# Fitting a nanobody to the surface of RsfS

How do you cover a greasy patch of protein that has charges scattered around it? At this site on the ribosomal silencing factor RsfS, from a Bacteroidota bacterium, strands and helices present aromatic and aliphatic side chains alongside several carboxylates. A binder has to accommodate both kinds of chemistry at once.

The structures and binding effects we discuss are all computed predictions, and none is an experimental result.

Here is the target: MVNEAENDSRQLVDAVVAAMEDKKGLDILFIDFSGMPNTVARYFVICHGNSNTHVNTLADGVIDGARIKTGFKPWNKEGYENAEWILLDYADVVVHIFQETARRFYNLEELWADMEVTKVESKQ

And here is our starting nanobody: QVQLQESGGGLVQAGGSLRLSCAASGISISDYVLAWYRQTPGKQRERIAIITPGGRAYYVDSVKGRFTISRDDAKNTMYLQMNSLIPEDTAVYYCNLGLVENGEPVEFWGRGTQVTVSS

Computed backbone of the complex, before any changes:
């Protein structure tokens, strides 16, 4: 499958970020893997919620918001341990939504500390 | 009592391959995020690969394409297939299980296995 230019993965990232903001996602960031030649995904988008209910609300908001804005649906959704971590797989964009304790413990971000990371500023 | 036992380490020539195993007892690995770490003398322990309960694997750049983490939950064992080894891969390799359950982190470590890659 050729996944060049015709679908802008960045457009999907922007839609996911907007949905996370709408549902009050915390410490939203995305990681760009364009510098890594053998990556499974082009972008990760990461945030956390403050409860399992909030994480589920974030996940549902992302699915709905991304579909409305881009037409894309995740081809896979994985949930771990009562919504302490939800993964939404859009192939070249992968969304990770954690509760804060799980985010800090699993610390996926450390694996790619050398990658280009964009932190989405939140206004109180 | 939870125990993690690594095996499969040893001496290998550059360009060679090894397969590390980590057998767990006293706990089921099925709900855990599994990881391999390595440590060289004088350096901090580095996480090099993880695999989720759903089977998704992530790697640091230095091993990507050469190493493969896998899990066999039925055998309560995880593996690290190491191909195209280079002397810089020489380290003690540790297996790690991690889970956040009800807001509480739970983590277990193996005792480590030495891998030495000679030129």
């Amino acid at each position: 499958m050729v996944n060049e230019a015709e679908n802008d993965s960045r457009q999907l990232v922007d839609a996911v970020v907007a949905a996370m903001e709408d549902k009050k996602g915390l410490d939203i960031l995305f990681i760009d893997f364009s510098g890594m030649p053998n990556t499974v995904a082009r972008y990760f988008v990461i945030c956390h919620g403050n409860s399992n209910t909030h994480v589920n609300t974030l996940a549902d908001g992302v699915i709905d918001g991304a579909r409305i804005k881009t037409g894309f649906k995740p081809w896979n959704k994985e949930g771990y341990e009562n919504a302490e971590w939800i993964l939404l797989d859009y192939a070249d964009v992968v969304v990770h939504i954690f509760q804060e304790t799980a985010r800090r413990f699993y610390n996926l971000e450390e694996l790619w500390a050398d990658m280009e990371v964009t932190k989405v500023e939140s206004k109180q | 009592q939870v125990q993690l036992q690594e095996s499969g380490g040893g001496l290998v020539q550059a360009g060679g391959s090894l397969r590390l195993s980590c057998a767990a007892s006293g706990i089921s690995i099925s709900d855990y995020v599994l990881a391999w770490y390595r440590q060289t003398p004088g350096k901090q322990r580095e996480r090099i690969a993880i695999i989720t309960p759903g089977g998704r694997a992530y790697y640091v750049d230095s091993v990507k394409g050469r190493f493969t983490i896998s899990r066999d939950d039925a055998k309560n064992t995880m593996y690290l297939q190491m191909n195209s080894l280079i002397p810089e891969d020489t380290a003690v390799y540790y297996c790690n299980l991690g889970l956040v359950e009800n807001g509480e982190p739970v983590e277990f470590w193996g005792r480590g296995t030495q891998v030495t890659v000679s030129s």

Numbering runs sequentially along each chain, with no antibody scheme. Each variant is built on the best design so far, the incumbent, and compared with it.

## 1. V100W

We begin in the binder's CDR3, where V100 rests against target T101, A102, F105 and Y106 and makes a backbone hydrogen bond to Y106. Suppose it becomes tryptophan.

The substitution is predicted to destabilize the complex, and no reliable binding geometry emerges. An indole may be too large for the space valine occupies beside this helix.

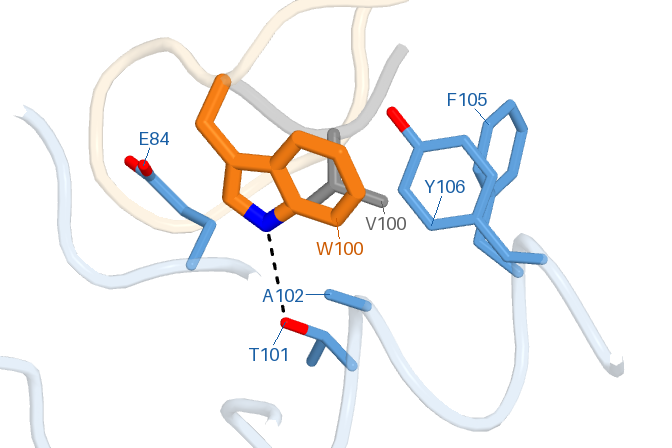
V100W near target T101, A102, F105 and Y106, with the old side chain gray, the new one orange and target residues blue. Dashes in these pictures mark polar contacts in a single prediction; the text follows the consensus of the predictions, so the two can differ.

## 2. V33L, I50T, Y59E and G103L

Binder V33 lies against target W85 and Y106, and I50 against L108 and L111. The binder's Y59 grazes target W112, while its G103 makes a backbone hydrogen bond to E84.

Together, these substitutions are predicted to destabilize the complex severely, leaving its arrangement uncertain. Threonine brings a hydroxyl toward two leucines, and losing glycine may strain CDR3, but we cannot separate the four effects.

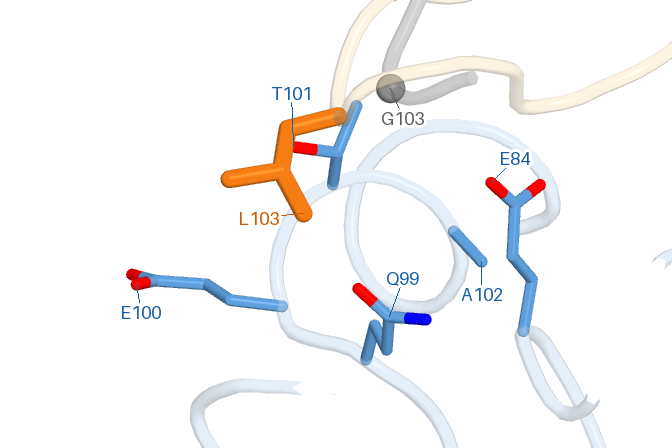
G103L, placed on the earlier design's pose, near target E84, T101 and A102.

## 3. D31E, P53V, Y59K and G103E

In the binder, D31 sits near the like-charged target E81, and P53 leans on target Y80. Binder Y59 and G103 again start from their contacts with W112 and E84.

The prediction is a large destabilization, with no dependable docking. Glutamate at binder position 103 could be repelled by target E84, though any of the other substitutions may contribute.

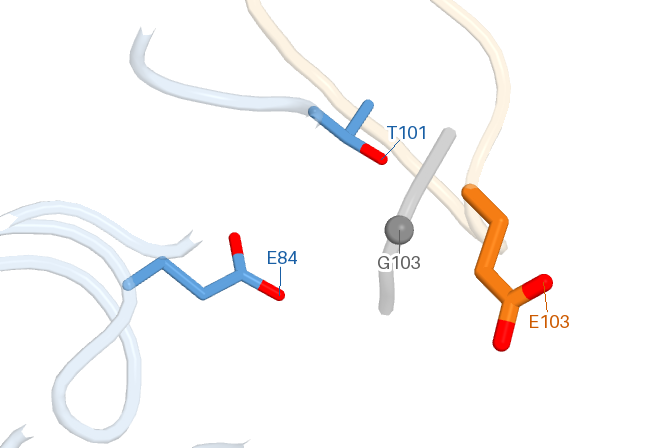
G103E, placed on the earlier design's pose, with target E84 and T101.

## 4. G54N, R56K and V106Y

Binder R56 lies along target L87 and forms a salt bridge with D89. The binder's G54 only brushes target E78 and Y80, and its V106 brushes F105.

This variant is predicted to destabilize the complex strongly, and the model cannot place it with confidence. Lysine preserves the charge, so we might suspect its different shape, or crowding from the two enlarged residues.

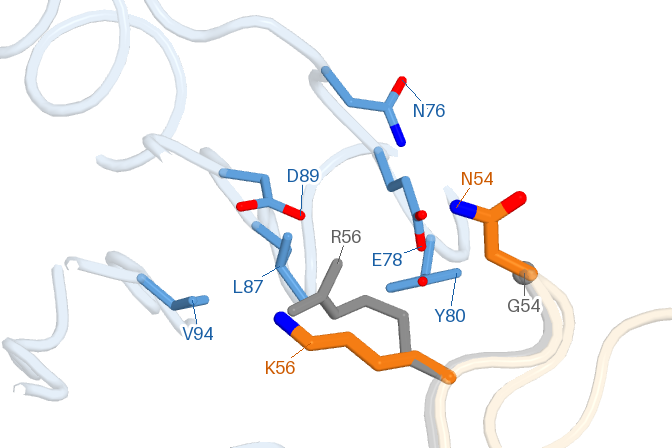
R56K and G54N, placed on the earlier design's pose, near target E78, Y80, L87 and D89.

## 5. D31G, I50V and E101Y

Here the binder gives up D31, the acid near target E81. Its I50, against target L108 and L111, is shortened, and its E101, marginally touching E84, becomes aromatic.

Substantial destabilization is predicted, without a trustworthy pose. Any relief of charge repulsion is perhaps outweighed by poorer packing or altered loop shapes. The starting design remains the incumbent.

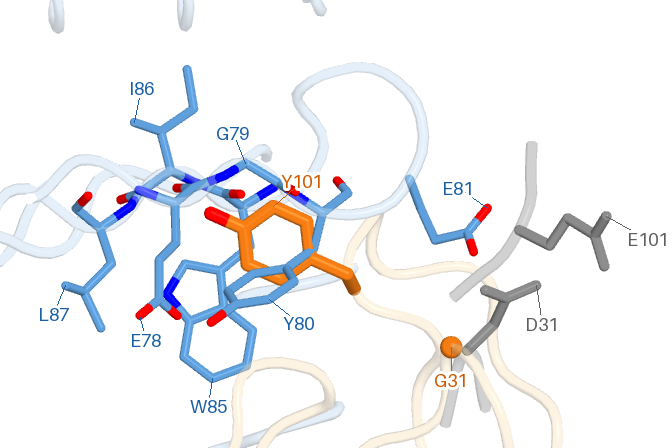
E101Y and D31G, placed on the earlier design's pose, near target Y80, E81 and W85.

## 6. Y58L

Y58, in the binder's CDR2, sits against two target aromatics, F44 and W112. What happens if we trade its ring for leucine?

The substitution is predicted to stabilize the complex greatly, and this variant becomes the incumbent. L58 keeps both contacts and adds target L108. Nearby, binder G54 gains a backbone hydrogen bond to target E78, while binder I50 loses L108 and V100 loses T101. A compact, wholly nonpolar side chain probably fits this hydrophobic hollow better and lets CDR2 settle against the strands.

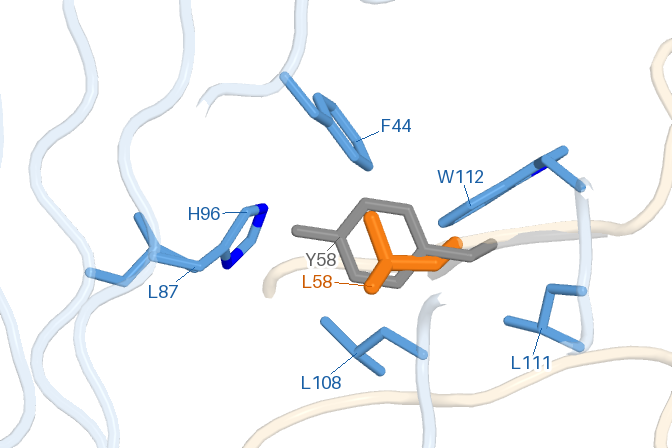
Y58L among target F44, L108, L111 and W112.

## 7. R56Y, L99E and N102D

We return to binder R56, with its contact to target L87 and salt bridge to D89. In CDR3, L99 now only skims target F105 and Y106, and N102 makes a backbone hydrogen bond to E84.

The trio is predicted to stabilize the complex, so we carry all three forward. Y56 covers target L87 and V94, E99 stays peripheral, and D102 touches E84 only lightly. An aromatic ring over two aliphatic residues may compensate for the lost salt bridge, although its contribution is not isolated.

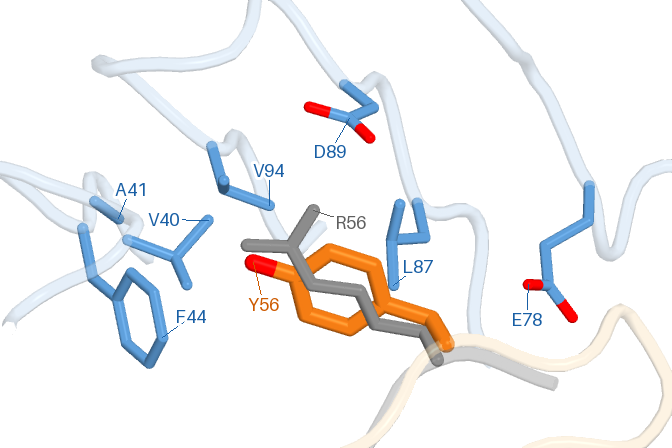
R56Y near target L87, D89 and V94.

## 8. Y32K, V33P, Y59I and V106T

In the binder's CDR1, Y32 has no persistent target contact, while V33 meets W85 and Y106. Binder Y59 now makes a backbone hydrogen bond to target W112, and binder V106 grazes F105.

Stabilization of the complex is predicted, and all four join the incumbent. P33 retains both aromatic partners, K32 still has no steady partner, and I59 and T106 make only glancing contacts. Elsewhere, binder Y56 reaches target D89, L58 reaches W85, and G98 forms a backbone hydrogen bond to target Y106. Proline may stiffen CDR1 in a useful shape, but the credit belongs to the set.

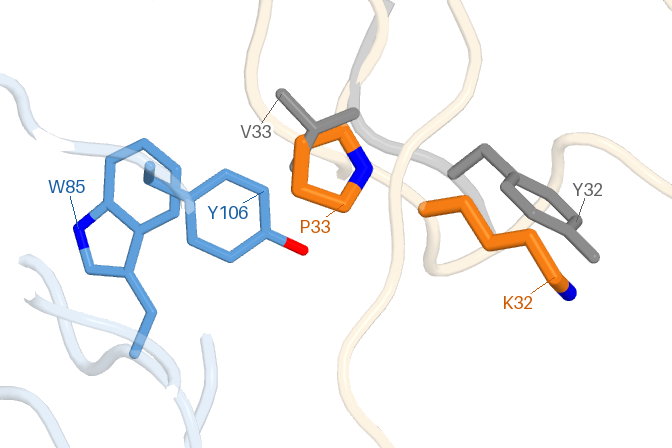
V33P and Y32K with target W85 and Y106.

## 9. G98M

Now consider binder G98, whose contribution is that backbone hydrogen bond to target Y106. We give it a methionine side chain.

This is predicted to destabilize the complex sharply. M98 does lie against target F105 and Y106, but the hydrogen bond disappears. Binder R47 shifts a hydrogen bond from the backbone of target N107 to F105, and trades packing on L111 for Y106. Binder I50 gains W85, while Y56 loses D89. The added bulk seems to displace a backbone that needs to approach closely.

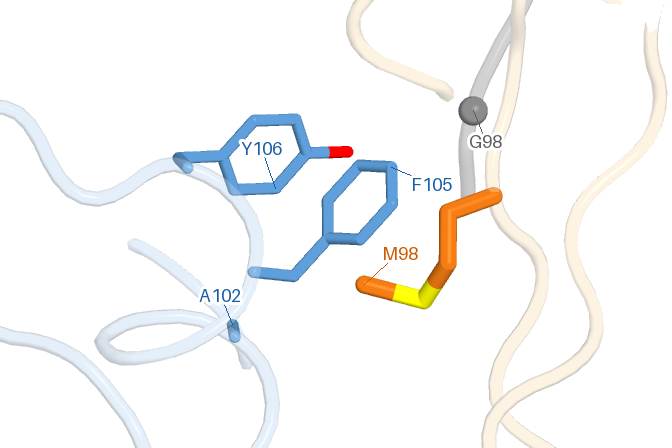
G98M beside target A102, F105 and Y106.

## 10. T52I, G54A and L58I

All three substitutions fall in CDR2. Binder T52 and the backbone of G54 both hydrogen-bond to target E78, and T52 also touches W85. Binder L58 nestles among target F44, W85, L108 and W112.

We get a large predicted destabilization and no convincing pose. Isoleucine at 52 lacks the hydroxyl that can bond to E78, alanine may restrict the turn, and earlier branching at 58 may spoil the fit. Any could be responsible.

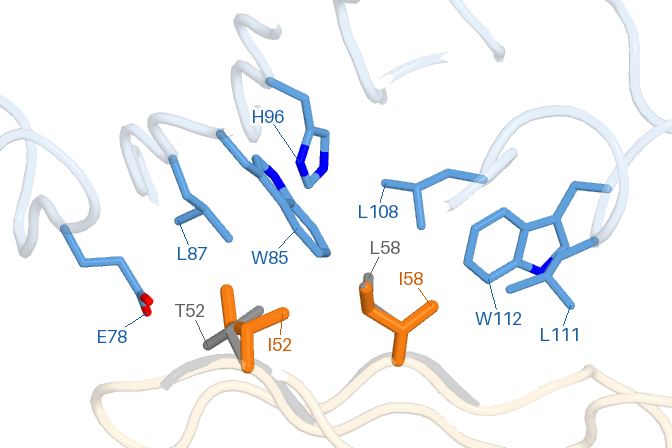
L58I and T52I, placed on the earlier design's pose, near target E78, W85, L108 and W112.

## 11. E99Y, V100R and E101H

Binder V100 currently contacts target E84, A102, F105 and Y106. Its neighbors touch only lightly, E99 at target F105 and Y106, and E101 at E84.

The combination is predicted to destabilize the complex. R100 gains a salt bridge to target E84, a hydrogen bond to T101 and a backbone hydrogen bond to Y106, but no longer packs against Y106. Y99 remains marginal, H101 loses steady contact, and binder K64 picks up target T39. Meanwhile binder G98 loses its hydrogen bond and E107 leaves target F105. The new polar contacts may not repay the disturbance to CDR3.

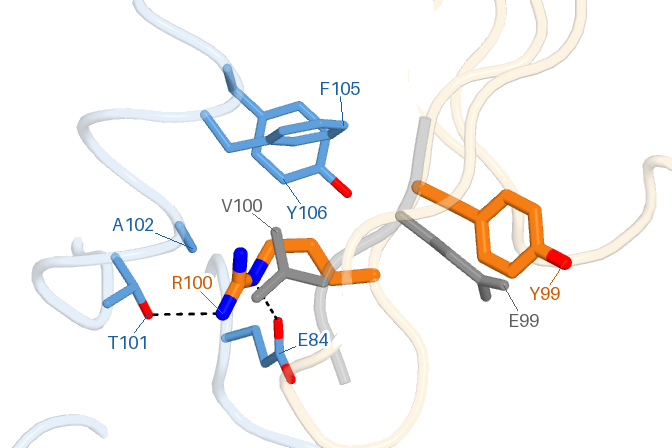
V100R and E99Y near target E84, T101, F105 and Y106.

## 12. V100Y

This time binder V100 changes alone, starting from the same contacts with target E84, A102, F105 and Y106.

Tyrosine is predicted to destabilize the complex markedly. It packs against and hydrogen-bonds to target T101, but gives up target Y106, and the binder's G98 hydrogen bond goes too. Taken with tryptophan and arginine, this suggests that large side chains here keep the loop from seating properly.

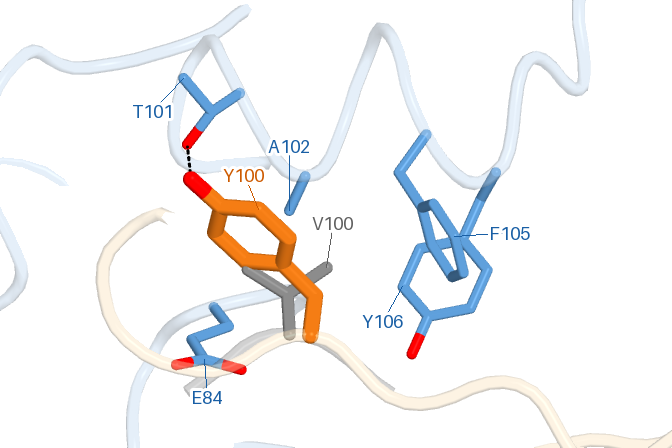
Y100, from V100Y, among target E84, T101, F105 and Y106.

## 13. P33I, I50T and E101V

Binder P33 sits against target W85 and Y106, I50 rests on L111, and the binder's E101 grazes E84.

For this set, the predicted destabilization is large. I33 keeps both aromatic contacts and V101 stays marginal, but T50 has no lasting target partner. Lost hydrophobic cover over L111 is a plausible cause, as is losing proline's constraint on CDR1.

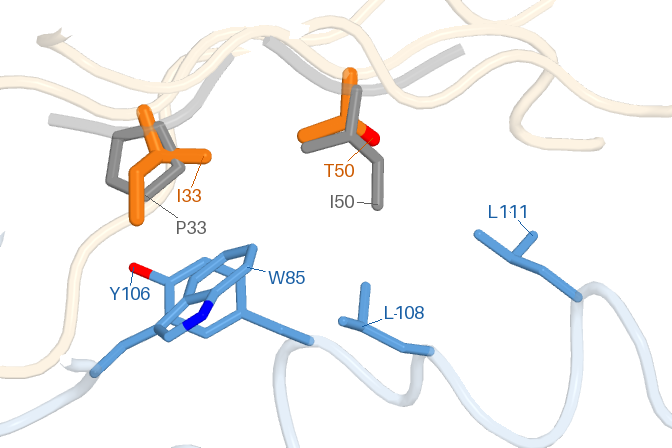
P33I and I50T near target W85, Y106, L108 and L111.

## 14. P53A, G55F, E101M and E107D

Binder P53 and G55 lightly touch target E78, and binder E101 does the same at E84. The binder's E107 lies against target F105.

These substitutions are predicted to destabilize the complex considerably. A53, F55 and D107 keep their predecessors' contacts, M101 drifts off the target, and binder V100 loses target Y106. Such modest differences do not explain the result well. Replacing proline and glycine may alter the CDR2 turn.

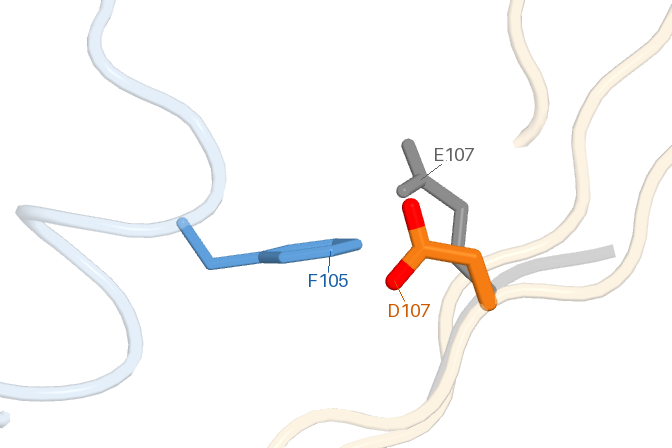
E107D beside target F105.

## 15. T52K, G98W and E107W

Binder T52 hydrogen-bonds to target E78 and touches W85. Binder G98 makes its backbone hydrogen bond to target Y106, and E107 rests on F105.

Heavy destabilization is predicted, and the binding geometry is unresolved. Tryptophan at 98 plausibly repeats the crowding suggested by methionine, though the other two substitutions may add to it.

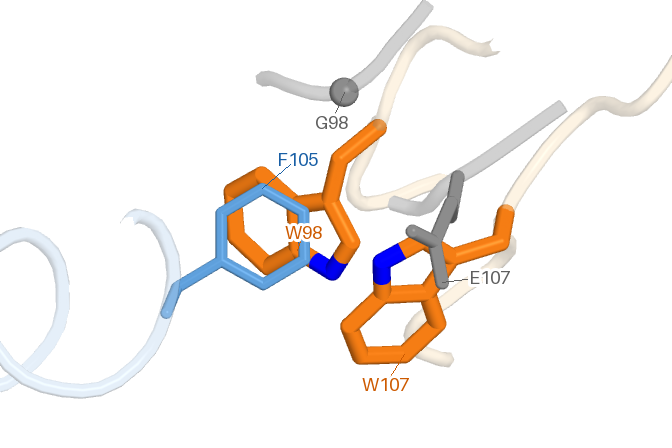
G98W and E107W, placed on the earlier design's pose, with target F105.

## What the target asks of a binder

The best design overall is variant 8, carrying Y32K, V33P, R56Y, Y58L, Y59I, L99E, N102D and V106T. It is predicted to form a much more stable complex than the starting nanobody, with a confidently modelled interface.

Its sequence is: QVQLQESGGGLVQAGGSLRLSCAASGISISDKPLAWYRQTPGKQRERIAIITPGGYALIVDSVKGRFTISRDDAKNTMYLQMNSLIPEDTAVYYCNLGEVEDGEPTEFWGRGTQVTVSS

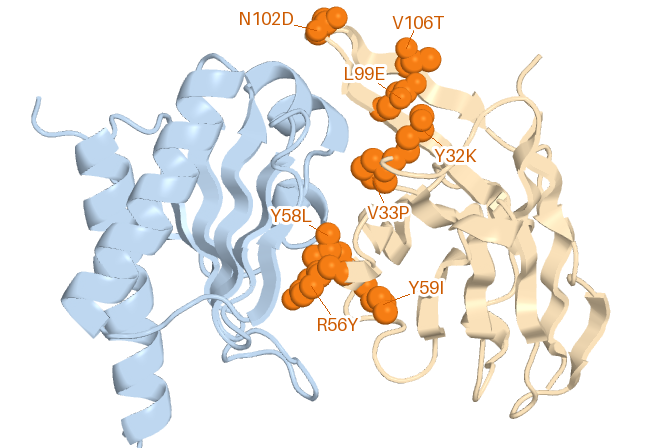
The final complex, with the target pale blue, the binder pale orange and side chains that differ from the start as orange spheres.

The predictions favor closely fitted hydrophobic packing. The clearest evidence is for leucine at binder position 58, among target F44, W85, L108 and W112. Around it, the favored design puts tyrosine at 56 over target L87 and V94, proline at 33 against W85 and Y106, and isoleucine at 50 on L111. Those three were only ever changed alongside other residues, so their support is less direct.

At the target's F105 and Y106, the predictions favor small binder residues: glycine at 98 for a close backbone hydrogen bond, and valine at 100 for compact packing.

Polar contacts complete the modelled interface. Binder T52 and G54 hydrogen-bond to target E78, and the backbone of binder D102 bonds to E84. Framework R47, never varied here, pairs with target E110 and bonds to the backbone of Y106 and N107.

The predictions argue against bulk at binder positions 98 and 100, even when it adds contacts. More tentatively, they argue against shrinking I50, removing the hydroxyl of T52, or replacing the loop glycines at 54, 55 and 103.